# Recognizing the Charged Helices of a Transposase Domain

A surface that mixes hydrophobic side chains with charges of both signs poses a double problem: a binder must cover the former without burying the latter unpaired. Such was this largely helical site on a transposase helix-turn-helix domain-containing protein from Cyanophyceae, where isoleucines and leucines lay among lysines and glutamates. Nothing was measured experimentally; all structures and binding effects were computational predictions.

Target sequence: MNPTLEYIYNHPKETKRIIGITYEQLIKLIAKAQIIESEKKKAIAKTEKRLIKAGGVRKKNLTKEEEIILTLFYLHQIPTFQTLGINFGISESSANNIFHYWIDILRELLPASLLEQVKKKKKMNWNG

Starting antibody Fv: VH: QVQLVQSGAEVKKPGASVKVSCKASGYTFTKYWIVWVRQAPGQGLEWMGDLIVKMNYAFYSENFKGRVTMTRDTSTSTVYMELSSLRSEDTAVYYCARTNENPFYIDHWGQGTLVTVSS VL: DIQMTQSPSSLSASVGDRVTITCQASQDIRNQLSWYQQKPGKAPKLLIYYASSLADGVPSRFSGSGSGQDYTLTISSLQPEDFATYYCLQSLDAYSTFGQGTKLEIK

Computed backbone of the complex, before any changes:
């Protein structure tokens, strides 16, 4: 298990300091986000082709819960995607993809002001 | 057809406990949440808590935390709300209700269970 | 907890009147608000979900509007069956909250 995830599960009182919401808020958010994800997938009728082909094996991936926590961790701590990937034991590109996938879902559940703060910080990424 | 059928009215003394049942039918029981709402005579609706049926995990209002327990039995598609240390202020109609999957709102209600707490 | 302030607490009106009932949340609830109608001795009934979407079987004279912290239920032309108590519910955070209710009475 990823050390950040393990720490949250073993120290629920520290959840707000690490990802910006309490443990109780996290449990309800995860449940709501997965329901919204399931409904979005039903609506697009599975016309998208899976990336995995016959004989192919997907890389070990985080659970949906872990991906949501990765997304909240980014919003609260604002690391680089490389640092985020290292912290969660995945590639930089995977961390980037996971964040952008879940933020589209979480927009319905999170304050707009938090999302705008993330956008501002991302624009400050060269030579400054 | 979605139905939520609750157990019958109860009369209790102060300090006792009550356990209200709510039997669900007409839908996939584990795909929805069950919320408990009460209404004292002449008063408004009060959210007591909800149960994520699939996870067997409940969220309780601070007004009831420590006195209320919500559980379920998937084999009978039944949820239970138990309220302990009853007082006269707990006299109310207790509703179970189902949330819609998305967006979160209550789409079906049980018939209500009157719990009367009197000396 | 998010507080919901509903107004007015009671209201008298005549058949045919246009009625508005408001709910104010203590913070932005991102349209995670629903409206319920309750008649005496009966369970509540869903009218509006997601601030403005009409529930199945609800007459088109009912409408919901608003965003952010401020939401409104409107009945465009009151009918005799509309005299009831109305509640809003926020469902954004971990703990849902009802407004205190608005009793709509015949004048």
């Amino acid at each position: 298990m990823n050390p950040t995830l393990e720490y949250i599960y073993n120290h629920p009182k520290e959840t707000k300091r690490i990802i910006g919401i309490t443990y109780e808020q996290l449990i309800k958010l995860i449940a709501k986000a997965q329901i919204i994800e399931s409904e979005k997938k039903k609506a697009i009728a599975k016309t998208e082709k899976r990336l995995i082909k016959a004989g192919g094996v997907r890389k070990k991936n985080l659970t949906k819960e872990e991906e949501i926590i990765l997304t909240l961790f980014y919003l609260h701590q604002i690391p680089t995607f490389q640092t985020l990937g290292i912290n969660f034991g995945i590639s930089e590109s995977s961390a980037n993809n996971i964040f952008h996938y879940w933020i589209d879902i979480l927009r319905e559940l999170l304050p707009a002001s938090l999302l705008e703060q993330v956008k501002k910080k991302k624009k400050m990424n060269w030579n400054g | 057809q979605v139905q939520l059928v609750q157990s019958g009215a109860e009369v209790k003394k102060p300090g006792a406990s009550v356990k209200v049942s709510c039997k669900a039918s007409g839908y996939t029981f584990t795909k929805y949440w069950i919320v408990w709402v009460r209404q004292a005579p002449g008063q408004g609706l009060e959210w007591m808590g909800d149960l994520i049926v699939k996870m067997n995990y409940a969220f309780y209002s601070e007004n009831f935390k420590g006195r209320v327990t919500m559980t379920r039995d998937t084999s009978t598609s039944t949820v239970y709300m138990e309220l302990s240390s009853l007082r006269s202020e707990d006299t109310a109609v207790y509703y179970c209700a189902r949330t819609n999957e998305n967006p979160f709102y209550i789409d079906h209600w049980g018939q209500g269970t009157l719990v009367t707490v009197s000396s | 907890d998010i507080q919901m302030t509903q107004s007015p607490s009671s209201l008298s009106a005549s058949v045919g009147d246009r009625v508005t009932i408001t709910c104010q949340a203590s913070q932005d609830i991102r349209n995670q608000l629903s409206w319920y109608q309750q008649k005496p001795g009966k369970a509540p009934k869903l009218l509006i979900y997601y601030a403005s979407s009409l529930a199945d079987g609800v007459p088109s004279r009912f409408s919901g509007s608003g965003s952010g912290q401020d939401y409104t239920l409107t009945i465009s032309s009151l009918q005799p069956e509309d005299f009831a108590t109305y509640y809003c519910l926020q469902s954004l955070d971990a703990y849902s909250t009802f407004g205190q209710g608005t009793k709509l009475e015949i004048k």

Heavy- and light-chain residues are prefixed H: and L:, and target residues have no prefix. Numbering is sequential along each chain. A script chose the substitutions, and each candidate was compared with its parent, the best design up to that point.

## 1. H:Y57P + H:F59L + L:A94E

In CDR-H2, H:Y57 rested on I27, and H:F59 on E24, I27 and K28. In CDR-L3, L:A94 lay against K28 and hydrogen-bonded to it through the backbone. The substitutions were predicted to destabilize the complex. No reliable pose emerged, although removing two aromatic rings may have uncovered I27.

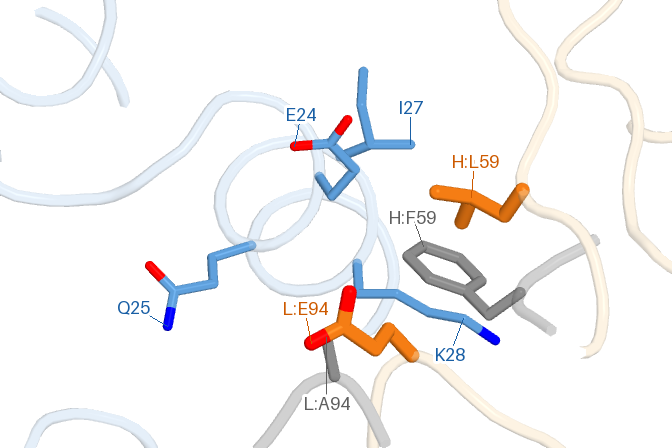
H:F59L and L:A94E near E24, Q25, I27 and K28, with old side chains gray, new ones orange and target residues blue. The close-ups each come from a single predicted structure, whose polar contacts are dashed; the text goes by what most predictions agree on, which may be fewer bonds.

## 2. H:F59Q + H:E101R + L:R30N + L:L92W

H:F59 covered E24, I27 and K28, while H:E101 of CDR-H3 sat near the like-charged E39. L:R30 of CDR-L1 hydrogen-bonded to the backbone of R107 and L110, and L:L92 grazed K32, E108 and L109. Predicted affinity decreased. The binding geometry was uncertain, but asparagine probably lacked the arginine's reach, and glutamine the ring's flat surface.

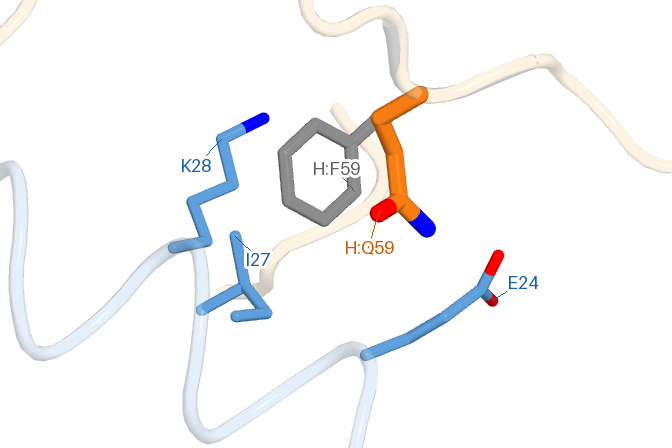
H:F59Q superimposed on the parent's pose, beside E24, I27 and K28.

## 3. H:I52V + H:E101G + H:N102R

H:I52 of CDR-H2 brushed A31, H:E101 lay near E39, and H:N102 contacted I36 while hydrogen-bonding to E39. The candidate was inferior by the computed score. It could not be placed confidently, and no single substitution could be blamed.

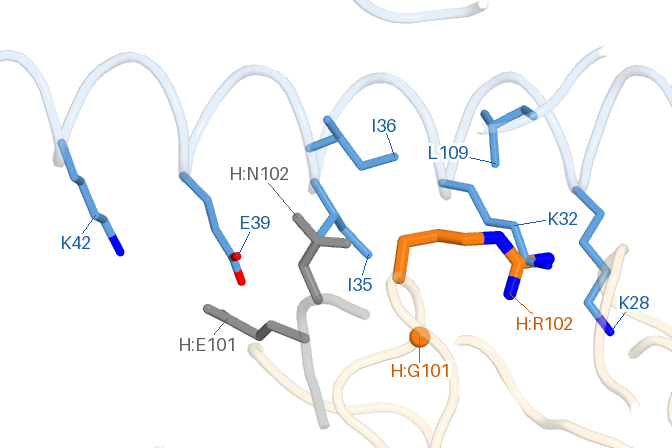
H:N102R and H:E101G on the parent's pose, with target residues including K32, I35, I36 and E39.

## 4. H:E101R

This substitution alone reversed the charge facing E39. The modelled interface deteriorated, and no dependable pose was found. Arginine might have paired with E39, but its bulk or the nearby positive K42 may have outweighed that opportunity.

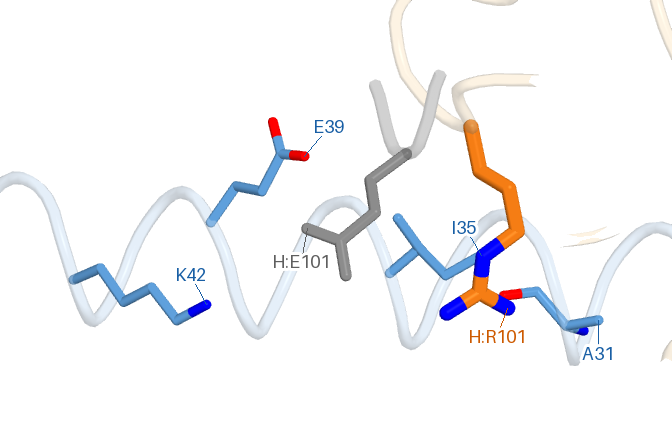
H:E101R overlaid on the parent's pose, near A31, I35, E39 and K42.

## 5. H:E101G

Here the glutamate near E39 lost its side chain altogether. Predicted affinity increased, and the candidate became the parent. Glycine only skimmed K32 and I35, but neighboring H:N102 gained packing against both. Removing repulsion without adding bulk probably let the loop settle against the helix.

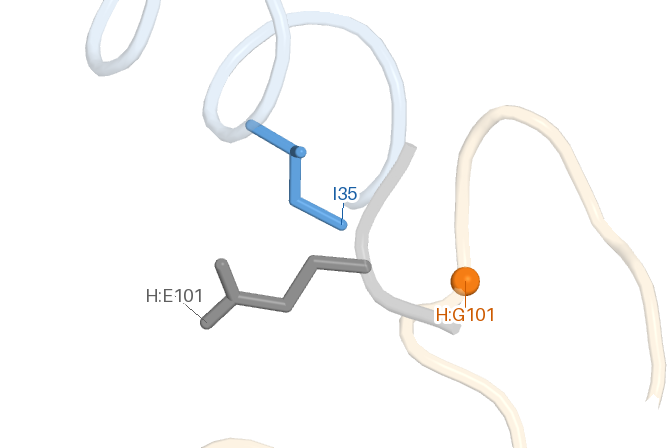
H:E101G beside I35, with the old binder superimposed on the new pose.

## 6. H:Y57W + H:F59K + L:D93Y

H:Y57 and H:F59 shared I27, the latter also covering E24 and K28; L:D93 lightly touched Q25, K28 and K32. The combination was predicted to destabilize the complex severely. Its pose was unresolved, but adding a positive charge and removing a negative one near K28 plausibly worked against it.

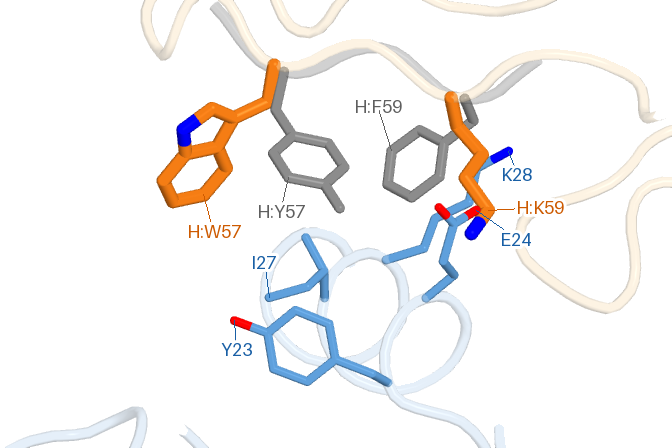
H:Y57W and H:F59K on the parent's pose, near Y23, E24, I27 and K28.

## 7. H:I52V

H:I52, in marginal contact with A31, was shortened by one carbon. Predicted affinity decreased sharply, leaving no trustworthy pose. So light a contact did not readily explain so large an effect.

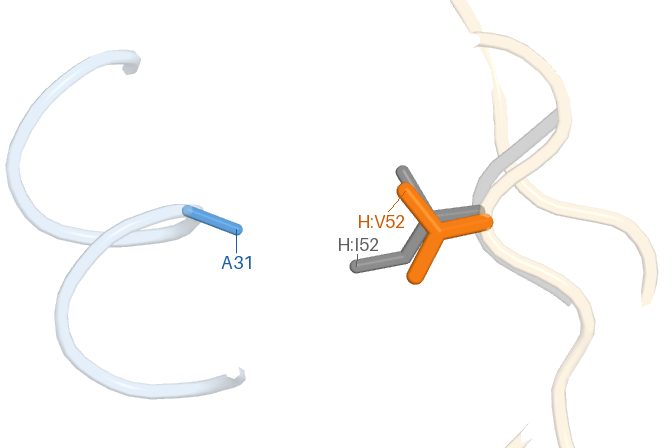
H:I52V overlaid on the parent's pose, next to A31.

## 8. H:M55N + H:N102Y + L:S91N

H:M55 of CDR-H2 grazed I27 and A31, H:N102 lay against K32, I35 and I36, and the backbone of L:S91 hydrogen-bonded to K32. The modelled interface improved, and all three substitutions were carried forward. H:Y102 extended the packing to L109, L:N91 added a side-chain hydrogen bond to K32, and H:N55 made no persistent contact. Either the broader packing or the extra bond to the lysine could have contributed.

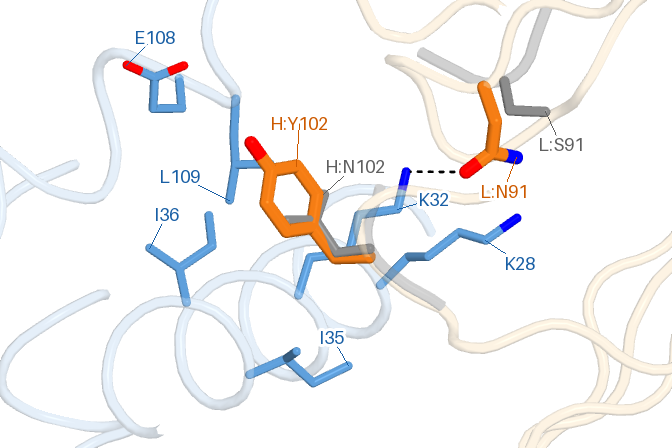
H:N102Y and L:S91N among K28, K32, I35, I36, E108 and L109.

## 9. H:N100D + H:Y102F + L:D28N + L:Y50A

H:Y102 covered K32, I35, I36 and L109. The other contacts were slight: H:N100 with I35, L:D28 with A112, and L:Y50 of CDR-L2 with E108. By the computed score, the candidate was far inferior, and its placement was unreliable. A new charge beside hydrophobic I35 or the loss of the L:Y50 ring might have been responsible.

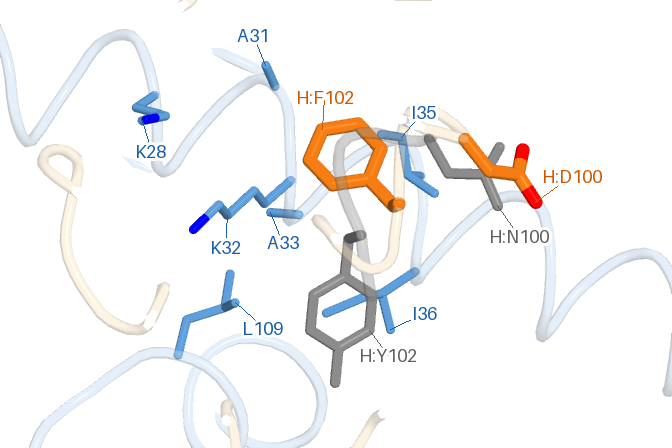
H:Y102F and H:N100D on the parent's pose, with target residues including K32, I35, I36 and L109.

## 10. H:Y32W

H:Y32 of CDR-H1 had no lasting contact with the target. Predicted affinity was essentially unchanged, and the parent was retained. The larger ring likewise failed to engage the target, which probably accounted for the indifference.

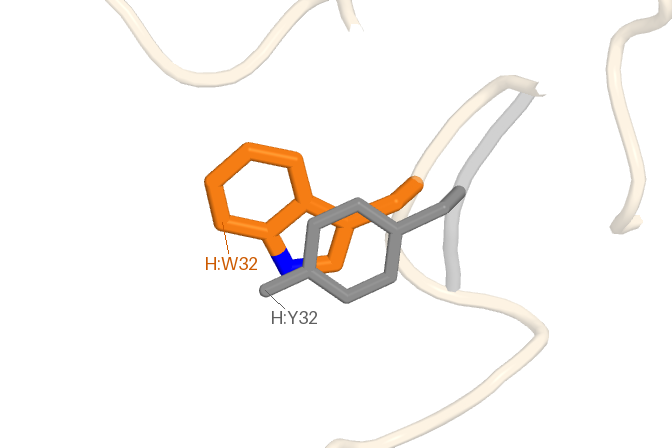
H:Y32W, with no target residue close enough to be drawn.

## 11. H:I52V

H:I52 still brushed A31 when this shortening was repeated in the current parent. Once more the modelled interface deteriorated markedly. Valine lost steady contact with the target, and L:L92 ceased to pack against L109. That remote loss suggested that isoleucine helped set the orientation of the whole Fv.

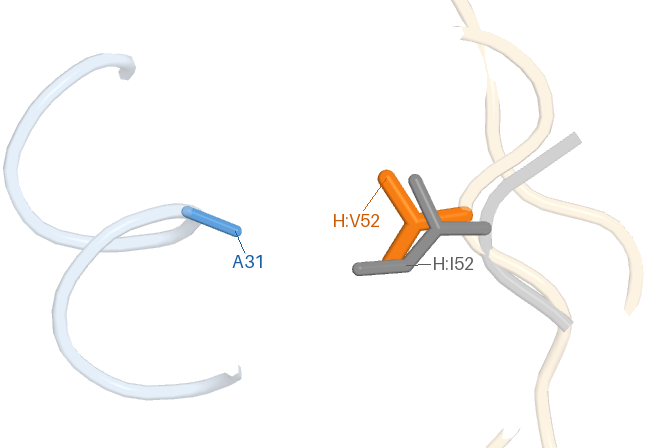
H:I52V beside A31.

## 12. H:P103Y

H:P103 of CDR-H3 made no sustained target contact. Its replacement was predicted to destabilize the complex. Tyrosine found no partner either. Elsewhere, H:W33 gained packing on K32 and L:A94 on K28, while H:K31 approached the like-charged K42. These mixed changes offered no clear explanation.

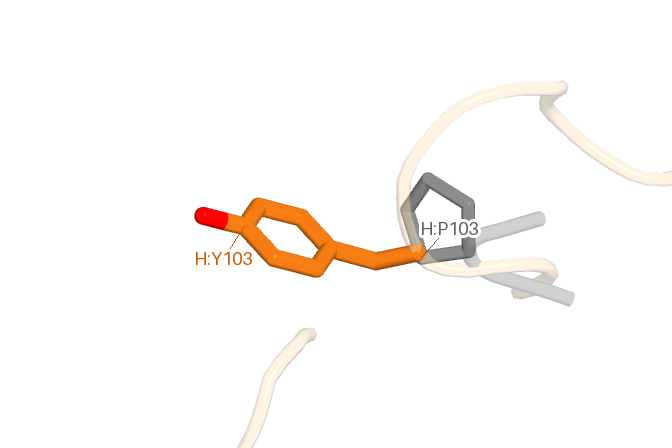
H:P103Y, with no target residue within drawing range.

## 13. H:Y57H + H:F59W + H:N100P + L:N91I

H:Y57 rested on I27, H:F59 spanned E24, I27 and K28, H:N100 skimmed I35, and L:N91 hydrogen-bonded to K32 through both backbone and side chain. Predicted affinity decreased steeply. No credible pose resulted. Isoleucine could not have supplied the side-chain bond, and proline may have distorted CDR-H3.

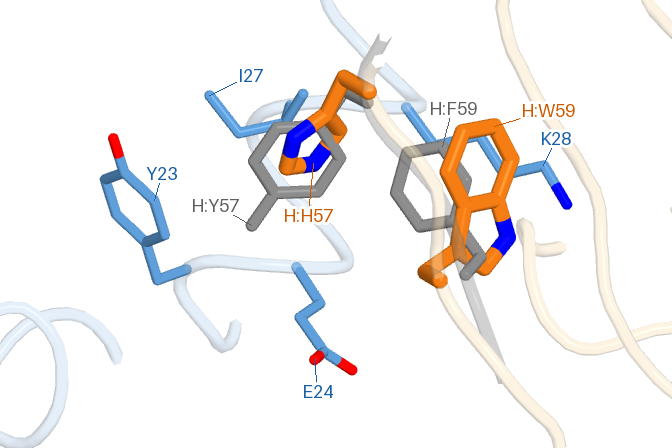
H:Y57H and H:F59W superimposed on the parent's pose, near Y23, E24, I27 and K28.

## 14. H:Y32W + H:P103Y + H:D107E + L:L92F

None of the three heavy-chain residues held a steady target contact, whereas L:L92 lay against L109. Together the substitutions were predicted to stabilize the complex, giving a new parent.

L:F92 spread across L109, L110 and P111, H:W32 reached I35, and H:Y103 hydrogen-bonded to E108; H:E107 remained unengaged. H:W33 gained packing on K32 and L:Q32 bonded to the E108 backbone, although L:Y95 lost its hydrogen bond to E24. Individually, H:Y32W had been neutral and H:P103Y unfavorable. The combination perhaps shifted the Fv enough to bring both rings within reach, but no one substitution could be credited.

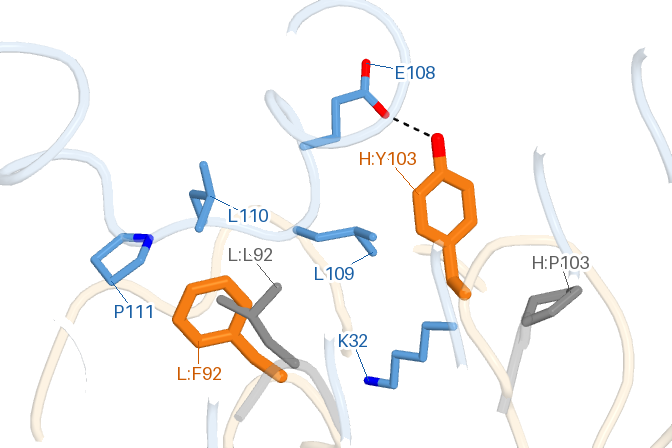
L:L92F and H:P103Y near K32, E108, L109, L110 and P111.

## 15. H:Y102T

In this parent, H:Y102 lay against I36 and E39. The threonine candidate was superior by the computed score and was kept. It touched the same two residues, so the contacts did not explain the gain. A compact side chain may have fitted better once the surrounding aromatic residues were in place.

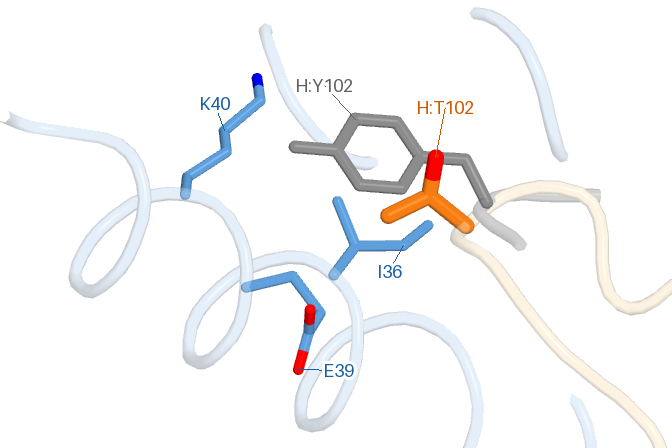
H:Y102T beside I36, E39 and K40.

## What the target asks of a binder

Candidate 15 was the best overall, with a confidently modelled interface and a predicted affinity far above that of the starting Fv. It carried H:Y32W + H:M55N + H:E101G + H:N102T + H:P103Y + H:D107E + L:S91N + L:L92F.

Final sequence: VH: QVQLVQSGAEVKKPGASVKVSCKASGYTFTKWWIVWVRQAPGQGLEWMGDLIVKNNYAFYSENFKGRVTMTRDTSTSTVYMELSSLRSEDTAVYYCARTNGTYFYIEHWGQGTLVTVSS VL: DIQMTQSPSSLSASVGDRVTITCQASQDIRNQLSWYQQKPGKAPKLLIYYASSLADGVPSRFSGSGSGQDYTLTISSLQPEDFATYYCLQNFDAYSTFGQGTKLEIK

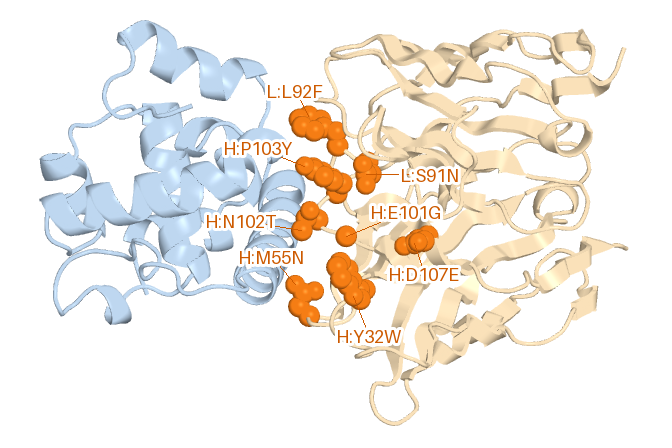
The final complex, with the target pale blue, the binder pale orange and side chains differing from the start shown as orange spheres.

The predictions favored aromatic cover for the hydrophobic patches: H:Y57 and H:F59 over I27; H:W32, H:W33 and H:F104 around I35; and L:F92 across L109 to P111. Isoleucine was preferred at H:52, opposite A31. Near I36 and E39, glycine suited H:101 and, in the final setting, threonine suited H:102.

Around this packing, the favored design matched polar groups to partners. H:D50 formed a salt bridge with K28, and H:K31 with E39. The backbones of L:A94 and L:N91 hydrogen-bonded to K28 and K32 respectively, H:Y103 and L:Y50 to E108, and L:D93 to Q25, while L:R30 and L:Q32 engaged the target backbone between R107 and L110.

The predictions disfavored valine at H:52, glutamate or arginine at H:101, and tyrosine at H:103 introduced on its own. Every candidate that altered H:Y57 or H:F59 also fared worse, although always alongside other substitutions, so the case for preserving those rings remained suggestive.